Designing a nanobody against ribosomal protein L25

The target is 50S ribosomal protein L25 from an Alphaproteobacteria bacterium, a component of the large ribosomal subunit. The sequence used may cover just one domain.

Target sequence: MSEIKFNSNLRENAGKGAARACRREGRIPAVIYGGKKDAVNISLHPVELEKALDLADFYKSVITVSVNGKNEKVICKDVQFHPVSDMPIHVDFLRK

The site includes a largely helical stretch from P46 to Y59, strand residues C76, K77, D78 and F81, and a loop from V84 to P88. It mixes acidic side chains, such as E50, D54 and D86, with nonpolar surface. The binder is a nanobody of 119 residues.

Starting nanobody: QVQLVESGGGLVQAGGTLKLSCAASGSISSIKAMAWYRQAPGKQRELVASIYRGGDTLYADSVKGRFTISKDNAENTLYLRMNSLKPEDTAVYYCKARTIRRKEIDSYWGQGTQVTVSS

Here is the predicted structure of the unmutated complex.
Amino acid sequence: MSEIKFNSNLRENAGKGAARACRREGRIPAVIYGGKKDAVNISLHPVELEKALDLADFYKSVITVSVNGKNEKVICKDVQFHPVSDMPIHVDFLRK
Amino acid sequence: QVQLVESGGGLVQAGGTLKLSCAASGSISSIKAMAWYRQAPGKQRELVASIYRGGDTLYADSVKGRFTISKDNAENTLYLRMNSLKPEDTAVYYCKARTIRRKEIDSYWGQGTQVTVSS
């Protein structure tokens, strides 16, 4: 039984430039959506994401994401990888 | 299938240097990233460093500035140069490869090599 938890920072700025600024700071932009709530834009720590991606059941696991000290239970729906570097560049989470 | 074989572990005094190697074979063209993990007795396996196909690297805070991950693409060999070793670095070090196919992520692990740092 693997427990996956991400510590995250809220990103209030969305759209052009915000995601690039997040990656420039060494973080990975992500979104939490669904659950009949507004979407939340966050940033993830790259070491935490790398550890999670290396778990065999990552896409099937219920993930806890801490946003401003409040936990959200989510499933990872997609990870975008840079087509040249193969680094993760964006993550989509769906509320459970 | 990807096979990984680690070597280069051993006993070293604090402040010393070791260089770990990991030879990759099999379906190596599908490898998108490689990494070193370590596991100390009684502790969870932790990420040490990663290197992506494009050469970008990522380090855990505990080793940043002391360890260097690198890869020789011609020899399909991953390296970890460990400088300024501390007793806290004592662990079994595992090589790991990531493959990605149609968004499916698979991990392959080596058998591990022991590093022991004496005070």

Both chains are numbered sequentially, without an antibody numbering scheme. Every structure and outcome here is computed, and none has been tested in the laboratory. Each design makes its substitutions in the baseline, the best nanobody so far, and is compared with it.

1. What happens with S to G at position 30, in CDR1? Prediction: the modelled interaction is essentially unchanged, and the starting nanobody remains the baseline. Neither serine nor glycine keeps a lasting contact with the target, so removing the small side chain probably takes nothing from the interface.

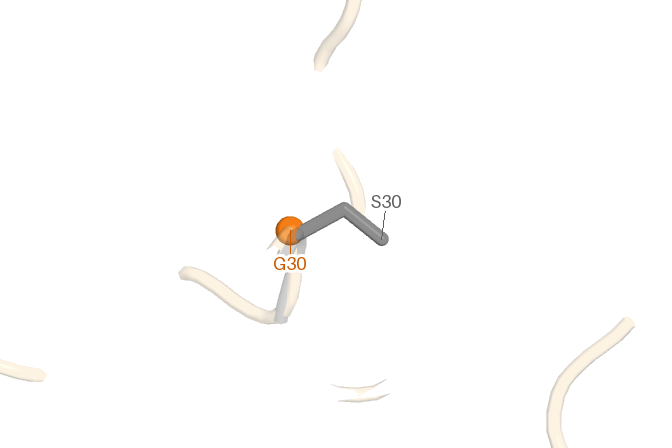
S to G at position 30, with no target residue near enough to draw; close-ups show the old side chain in gray, the new in orange and target residues in blue. Only one of the repeated predictions is pictured each time, with dashes for its possible hydrogen bonds; some don't hold up in repeat predictions, and the text doesn't count them.

2. How does the nanobody fare with K to R at position 103 and S to L at position 107, both in CDR3? Prediction: it is expected to be a stronger binder, and both substitutions enter the baseline. Position 103 trades a salt bridge with target D78 for packing on Y59 and hydrogen bonds to the backbone of C76 and K77. At 107, serine only grazes target D54, whereas leucine lies against D54, L55 and A56. Binder G54 also gains a backbone hydrogen bond with target S85, and binder I105 shifts from target F81 toward A56. This design alone cannot divide the credit.

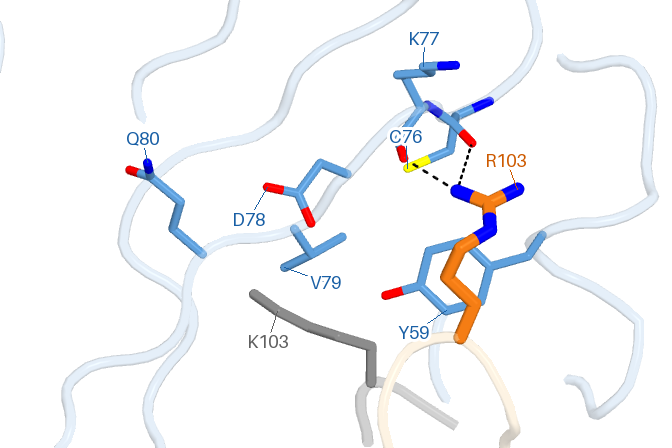
K to R at position 103, with target Y59 and C76 through Q80.

3. What follows from K to R at position 32, in CDR1, together with R to K at position 103? Prediction: the design comes out far behind. In the baseline, K32 lies by target D86 and R103 bonds to the backbone of C76 and K77; now no reliable bound arrangement emerges. Both substitutions keep a positive charge, so shape or hydrogen bonding may matter, but neither can be blamed individually.

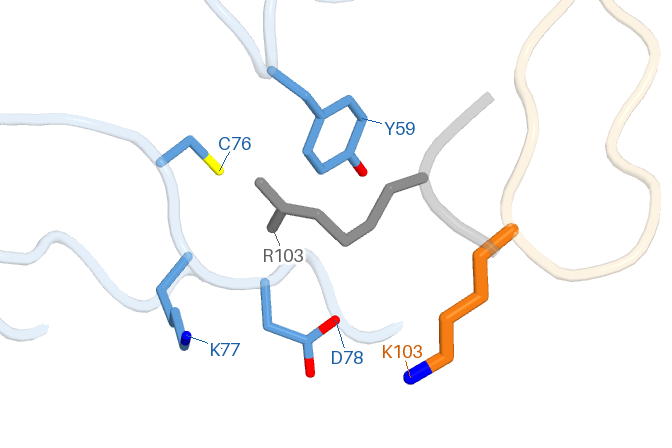
R to K at position 103, with target Y59, C76, K77 and D78.

4. Now take I to Y at position 100 and R to Y at position 102, both in CDR3: what results? Prediction: the modelled interaction gets much weaker. Y100 rests against target F81 as isoleucine does, while position 102 loses a faint contact with target Y59. Binder I105 leaves target A56, and binder S50 gains a hydrogen bond to target E50. These modest changes do not explain so large a drop.

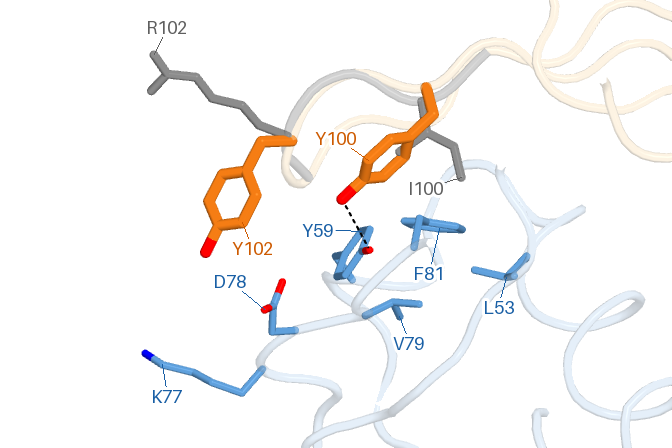
I to Y at position 100 and R to Y at position 102, with target residues including Y59 and F81.

5. What does L to G at position 58, in CDR2, do? Prediction: it makes a far poorer predicted binder. The leucine covers target P46, V47 and E50, and with glycine the nanobody cannot be placed with confidence. Glycine offers no side chain to bury this partly nonpolar patch, and it may also loosen the binder's backbone.

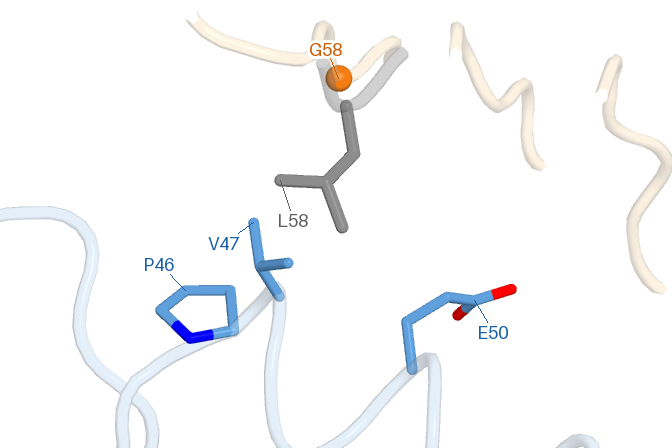
L to G at position 58, with target P46, V47 and E50.

6. And L to A at position 107? Prediction: this design is expected to be a much weaker binder. Where leucine reaches target D54, L55 and A56, alanine only brushes D54. The backbone bond from binder G54 to target S85 disappears, and binder I105 slips back toward target F81. Several gains of design 2 are thus undone, suggesting that the leucine helps seat the whole nanobody.

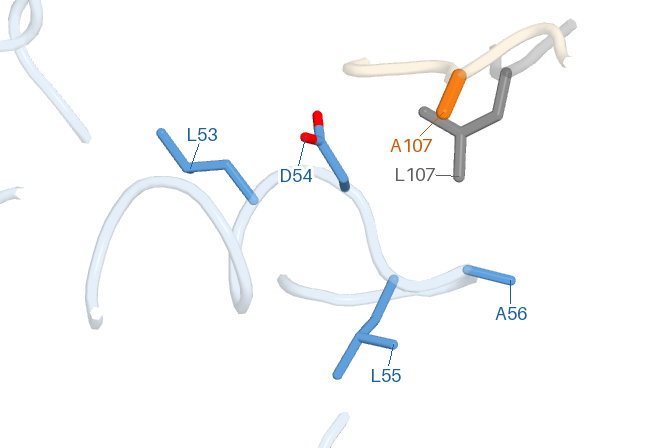
L to A at position 107, with target L53 through A56.

7. Where do Y to L at position 52 and L to Y at position 58 leave the design? Prediction: this exchange within CDR2 comes out behind. Binder Y52 hydrogen-bonds to target E50 and packs against E50, M87 and P88, but leucine keeps only M87. Binder Y58 retains the contacts with target P46, V47 and E50. The visible losses point toward position 52, although the paired substitutions leave that uncertain.

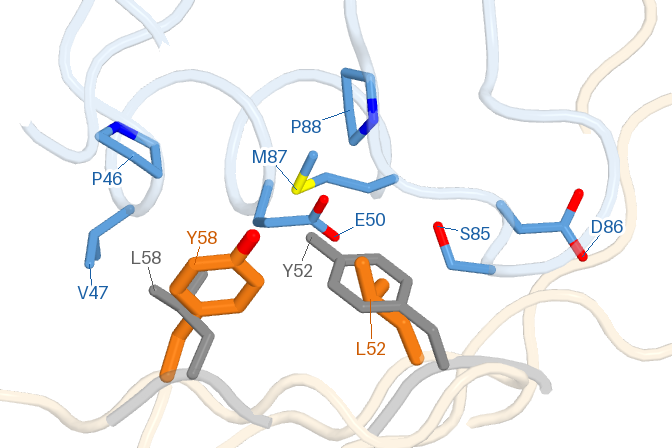
Y to L at position 52 and L to Y at position 58, with target residues including P46, V47, E50, M87 and P88.

8. What is the effect of R to Y at position 103? Prediction: the design comes out about level, and the baseline keeps its arginine. Tyrosine still lies against target Y59 but makes neither hydrogen bond to the backbone of C76 and K77. Those bonds therefore seem dispensable, at least when an aromatic ring supplies the packing.

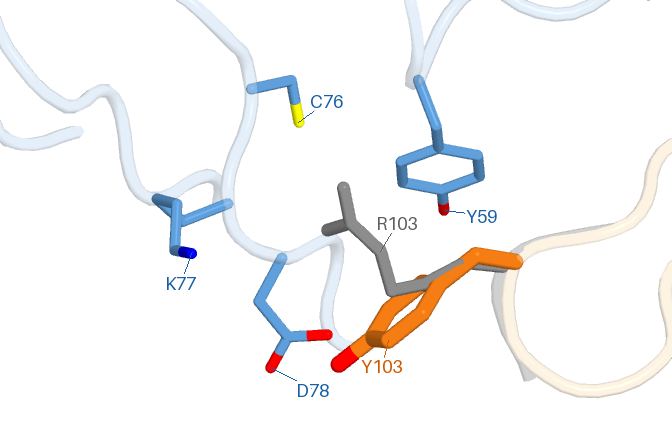
R to Y at position 103, with target Y59, C76, K77 and D78.

9. How does S to F at position 50, in CDR2, play out? Prediction: the modelled interaction gets far weaker. Both side chains touch target E50. With phenylalanine, however, binder G54 loses its bond to target S85 and binder R103 its bond to target K77, even as binder R98 gains one to the backbone of E50. A bulky ring beside the glutamate plausibly shifts the fit across the interface.

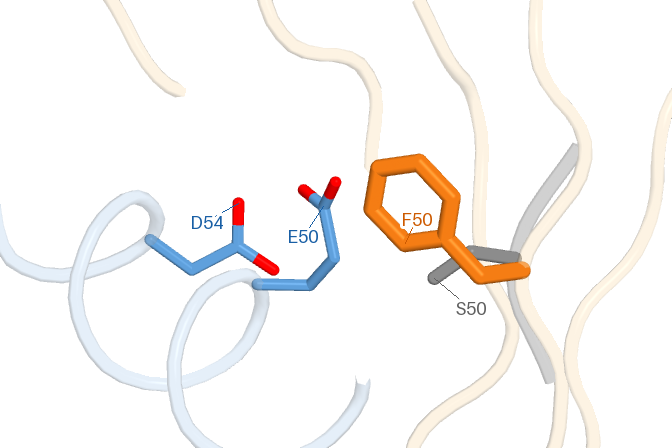
S to F at position 50, with target E50 and D54.

10. What comes of L to Y at position 107? Prediction: the design falls far behind the baseline. The leucine's contacts with target D54, L55 and A56 give way to a complex with no dependable arrangement. Tyrosine is longer, more rigid and tipped with a hydroxyl, and any of these features might be hard to accommodate.

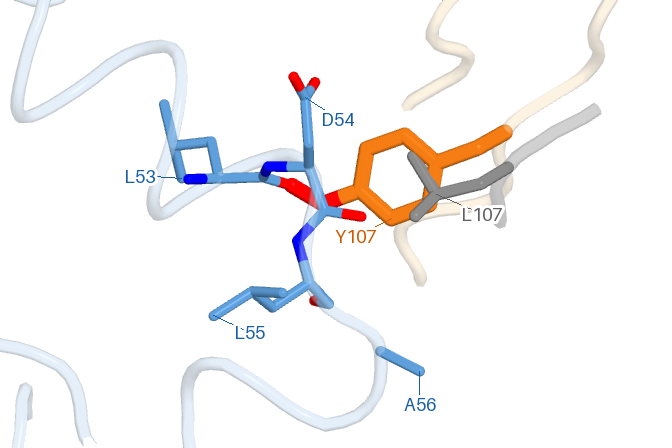
L to Y at position 107, with target L53 through A56.

11. What about L to F at position 107? Prediction: this too is a much poorer predicted binder. Again the nanobody finds no convincing placement, so the packing on target D54, L55 and A56 cannot be followed. Since phenylalanine lacks the hydroxyl, the size or flat shape of the ring is the likelier problem for both aromatics.

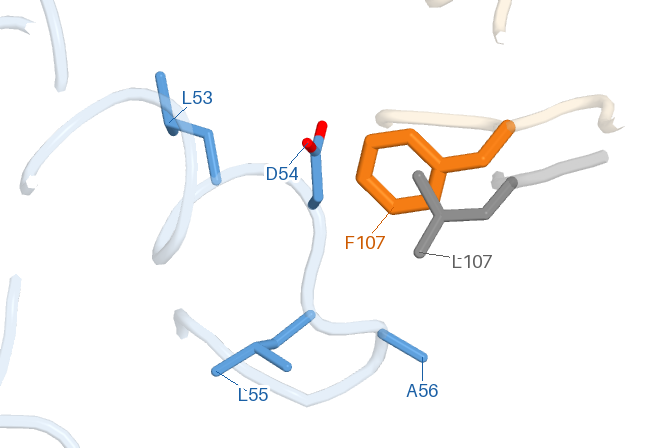
L to F at position 107, with target L53 through A56.

12. How does L to N at position 107 compare? Prediction: a far weaker binder is expected. Asparagine touches target D54 and hydrogen-bonds to its backbone, but gives up L55 and A56, while binder I105 loses target A56 and F58. Asparagine is close to leucine in size, so this position appears to need nonpolar character as well as fit.

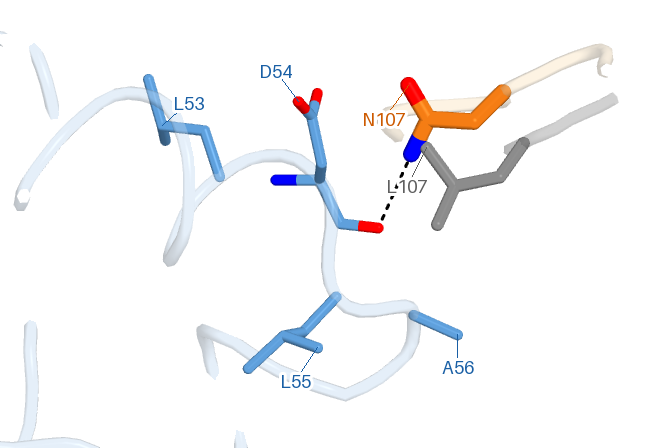
L to N at position 107, with target L53 through A56.

13. What does D to T at position 56, in CDR2, bring? Prediction: the modelled interaction holds steady, and the baseline stays as it is. Threonine sits against target M87 just as aspartate does. The negative charge is apparently unnecessary, yet removing it in this way brings no gain.

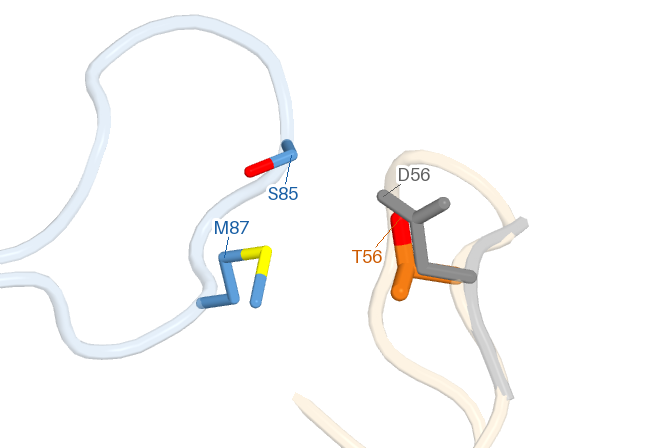
D to T at position 56, with target S85 and M87.

14. What happens with R to G at position 98, in CDR3? Prediction: the design is expected to be a much weaker binder. The arginine forms salt bridges with target E50 and D54 and packs against L53; with glycine, no trustworthy complex forms in the model. One long, positive side chain serves two acids a helical turn apart, which likely makes it an anchor.

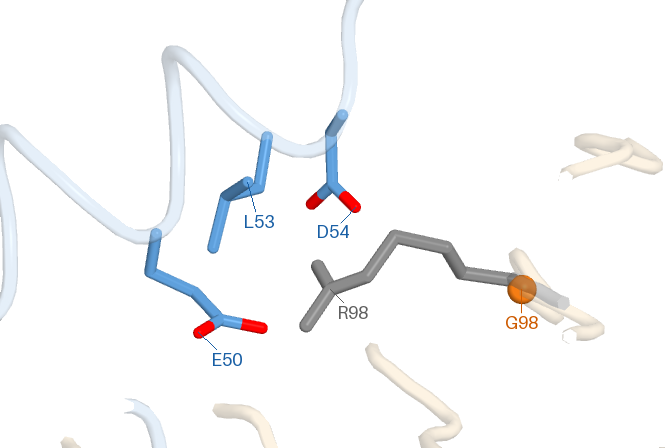
R to G at position 98, with the variant laid onto the baseline's pose beside target E50, L53 and D54.

15. Consider Y to N at position 52 with K to T at position 96, in CDR3: how does the pair fare? Prediction: it comes out far behind. The substitutions remove the ring spanning target E50, M87 and P88 and the lysine that forms a salt bridge with target D54. The nanobody's placement becomes uncertain. Both replacements may be too short for these roles, but their effects cannot be separated.

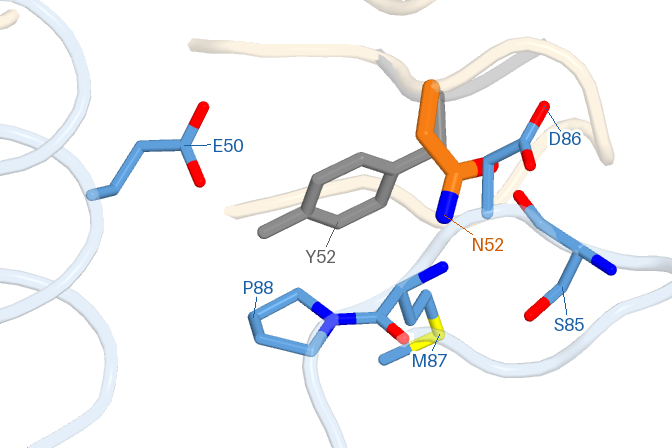
Y to N at position 52, with the variant laid onto the baseline's pose beside target E50 and S85 through P88.

16. What results from D to N at position 56? Prediction: the design is a better predicted binder, and N56 is carried into the baseline. Both residues pack against target M87, so the contacts do not explain the gain. Shedding a negative charge near an acidic site could help, but threonine does that without benefit, so the amide's shape or polarity presumably matters too.

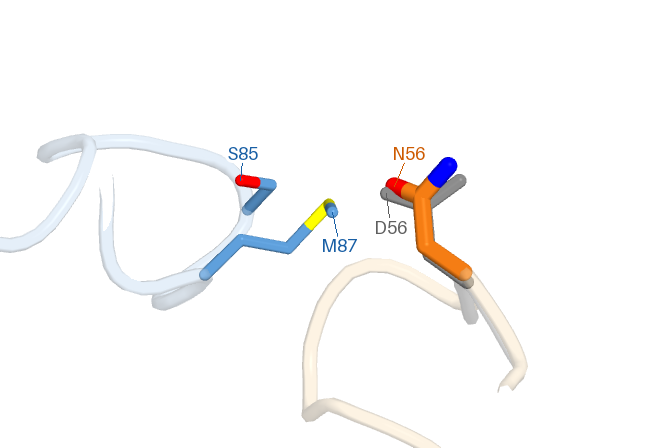
D to N at position 56, with target S85 and M87.

17. How does Y to R at position 52 turn out? Prediction: the modelled interaction gets weaker, and the tyrosine stays. Arginine replaces the hydrogen bond to target E50 with a salt bridge, bonds to the backbone of D86 and still touches M87 and P88. Despite these additions, a flexible, charged chain may fill this space less well than a flat ring.

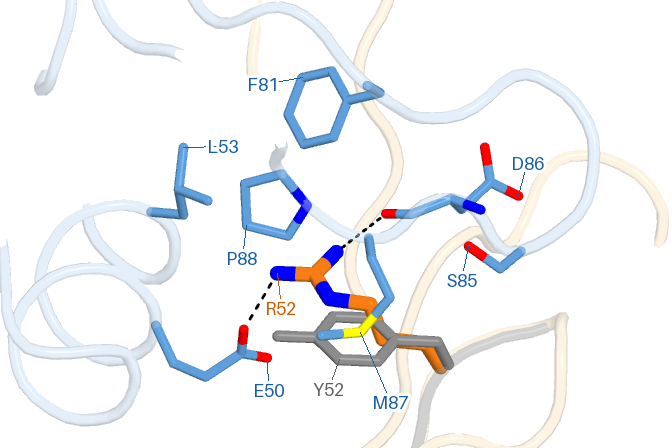
Y to R at position 52, with target residues including E50, D86, M87 and P88.

18. What does K to N at position 32 do? Prediction: the design comes out ahead and becomes the baseline. Lysine makes only marginal contact with target D86, whereas asparagine packs against it and hydrogen-bonds to both its side chain and its backbone. A short, well-placed amide seems to suit this acid better than a long, loosely held positive charge.

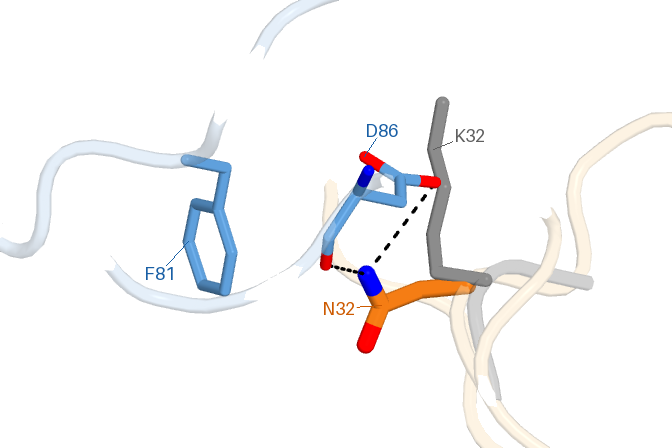
K to N at position 32, with target F81 and D86.

Design 18 is the best overall. It carries K to N at position 32, D to N at position 56, K to R at position 103 and S to L at position 107. It is expected to be a much stronger binder than the starting nanobody, and its interface is modelled with confidence.

Final nanobody: QVQLVESGGGLVQAGGTLKLSCAASGSISSINAMAWYRQAPGKQRELVASIYRGGNTLYADSVKGRFTISKDNAENTLYLRMNSLKPEDTAVYYCKARTIRRREIDLYWGQGTQVTVSS

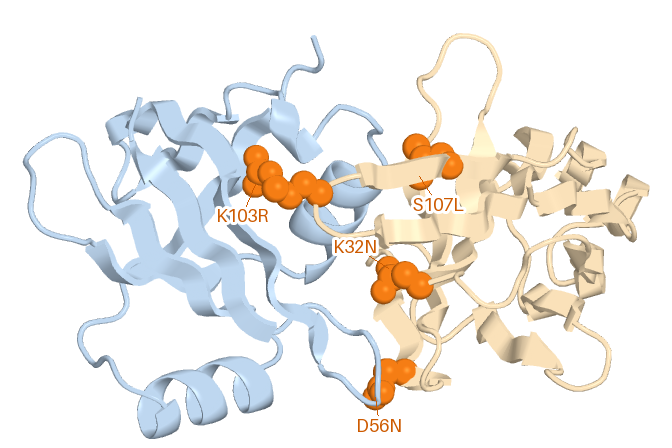
The whole final complex, with the target in pale blue, the binder in pale orange and side chains that differ from the start as orange spheres.

What does this target want from a binder? At the acidic helix, the predictions favor a long, positive side chain, binder R98, bridging target E50 and D54. Binder K96 and Y37 also engage D54, though neither is tested alone. On either side they favor leucine: binder L58 over target P46 and V47, and binder L107 against target D54 and L55, where alanine, asparagine and aromatic rings all fare far worse.

Toward the target's loop, the predictions favor tyrosine at binder position 52, linking target E50 to M87 and P88, and asparagines at binder positions 32 and 56, facing target D86 and M87. Binder position 103 accepts arginine or tyrosine against target Y59. The predictions argue against a bulky ring at binder position 50, glycine at 58 or 98, and paired tyrosines at 100 and 102. They also warn against judging by added bonds alone: asparagine at 107 and arginine at 52 each gain polar contacts and still make poorer predicted binders.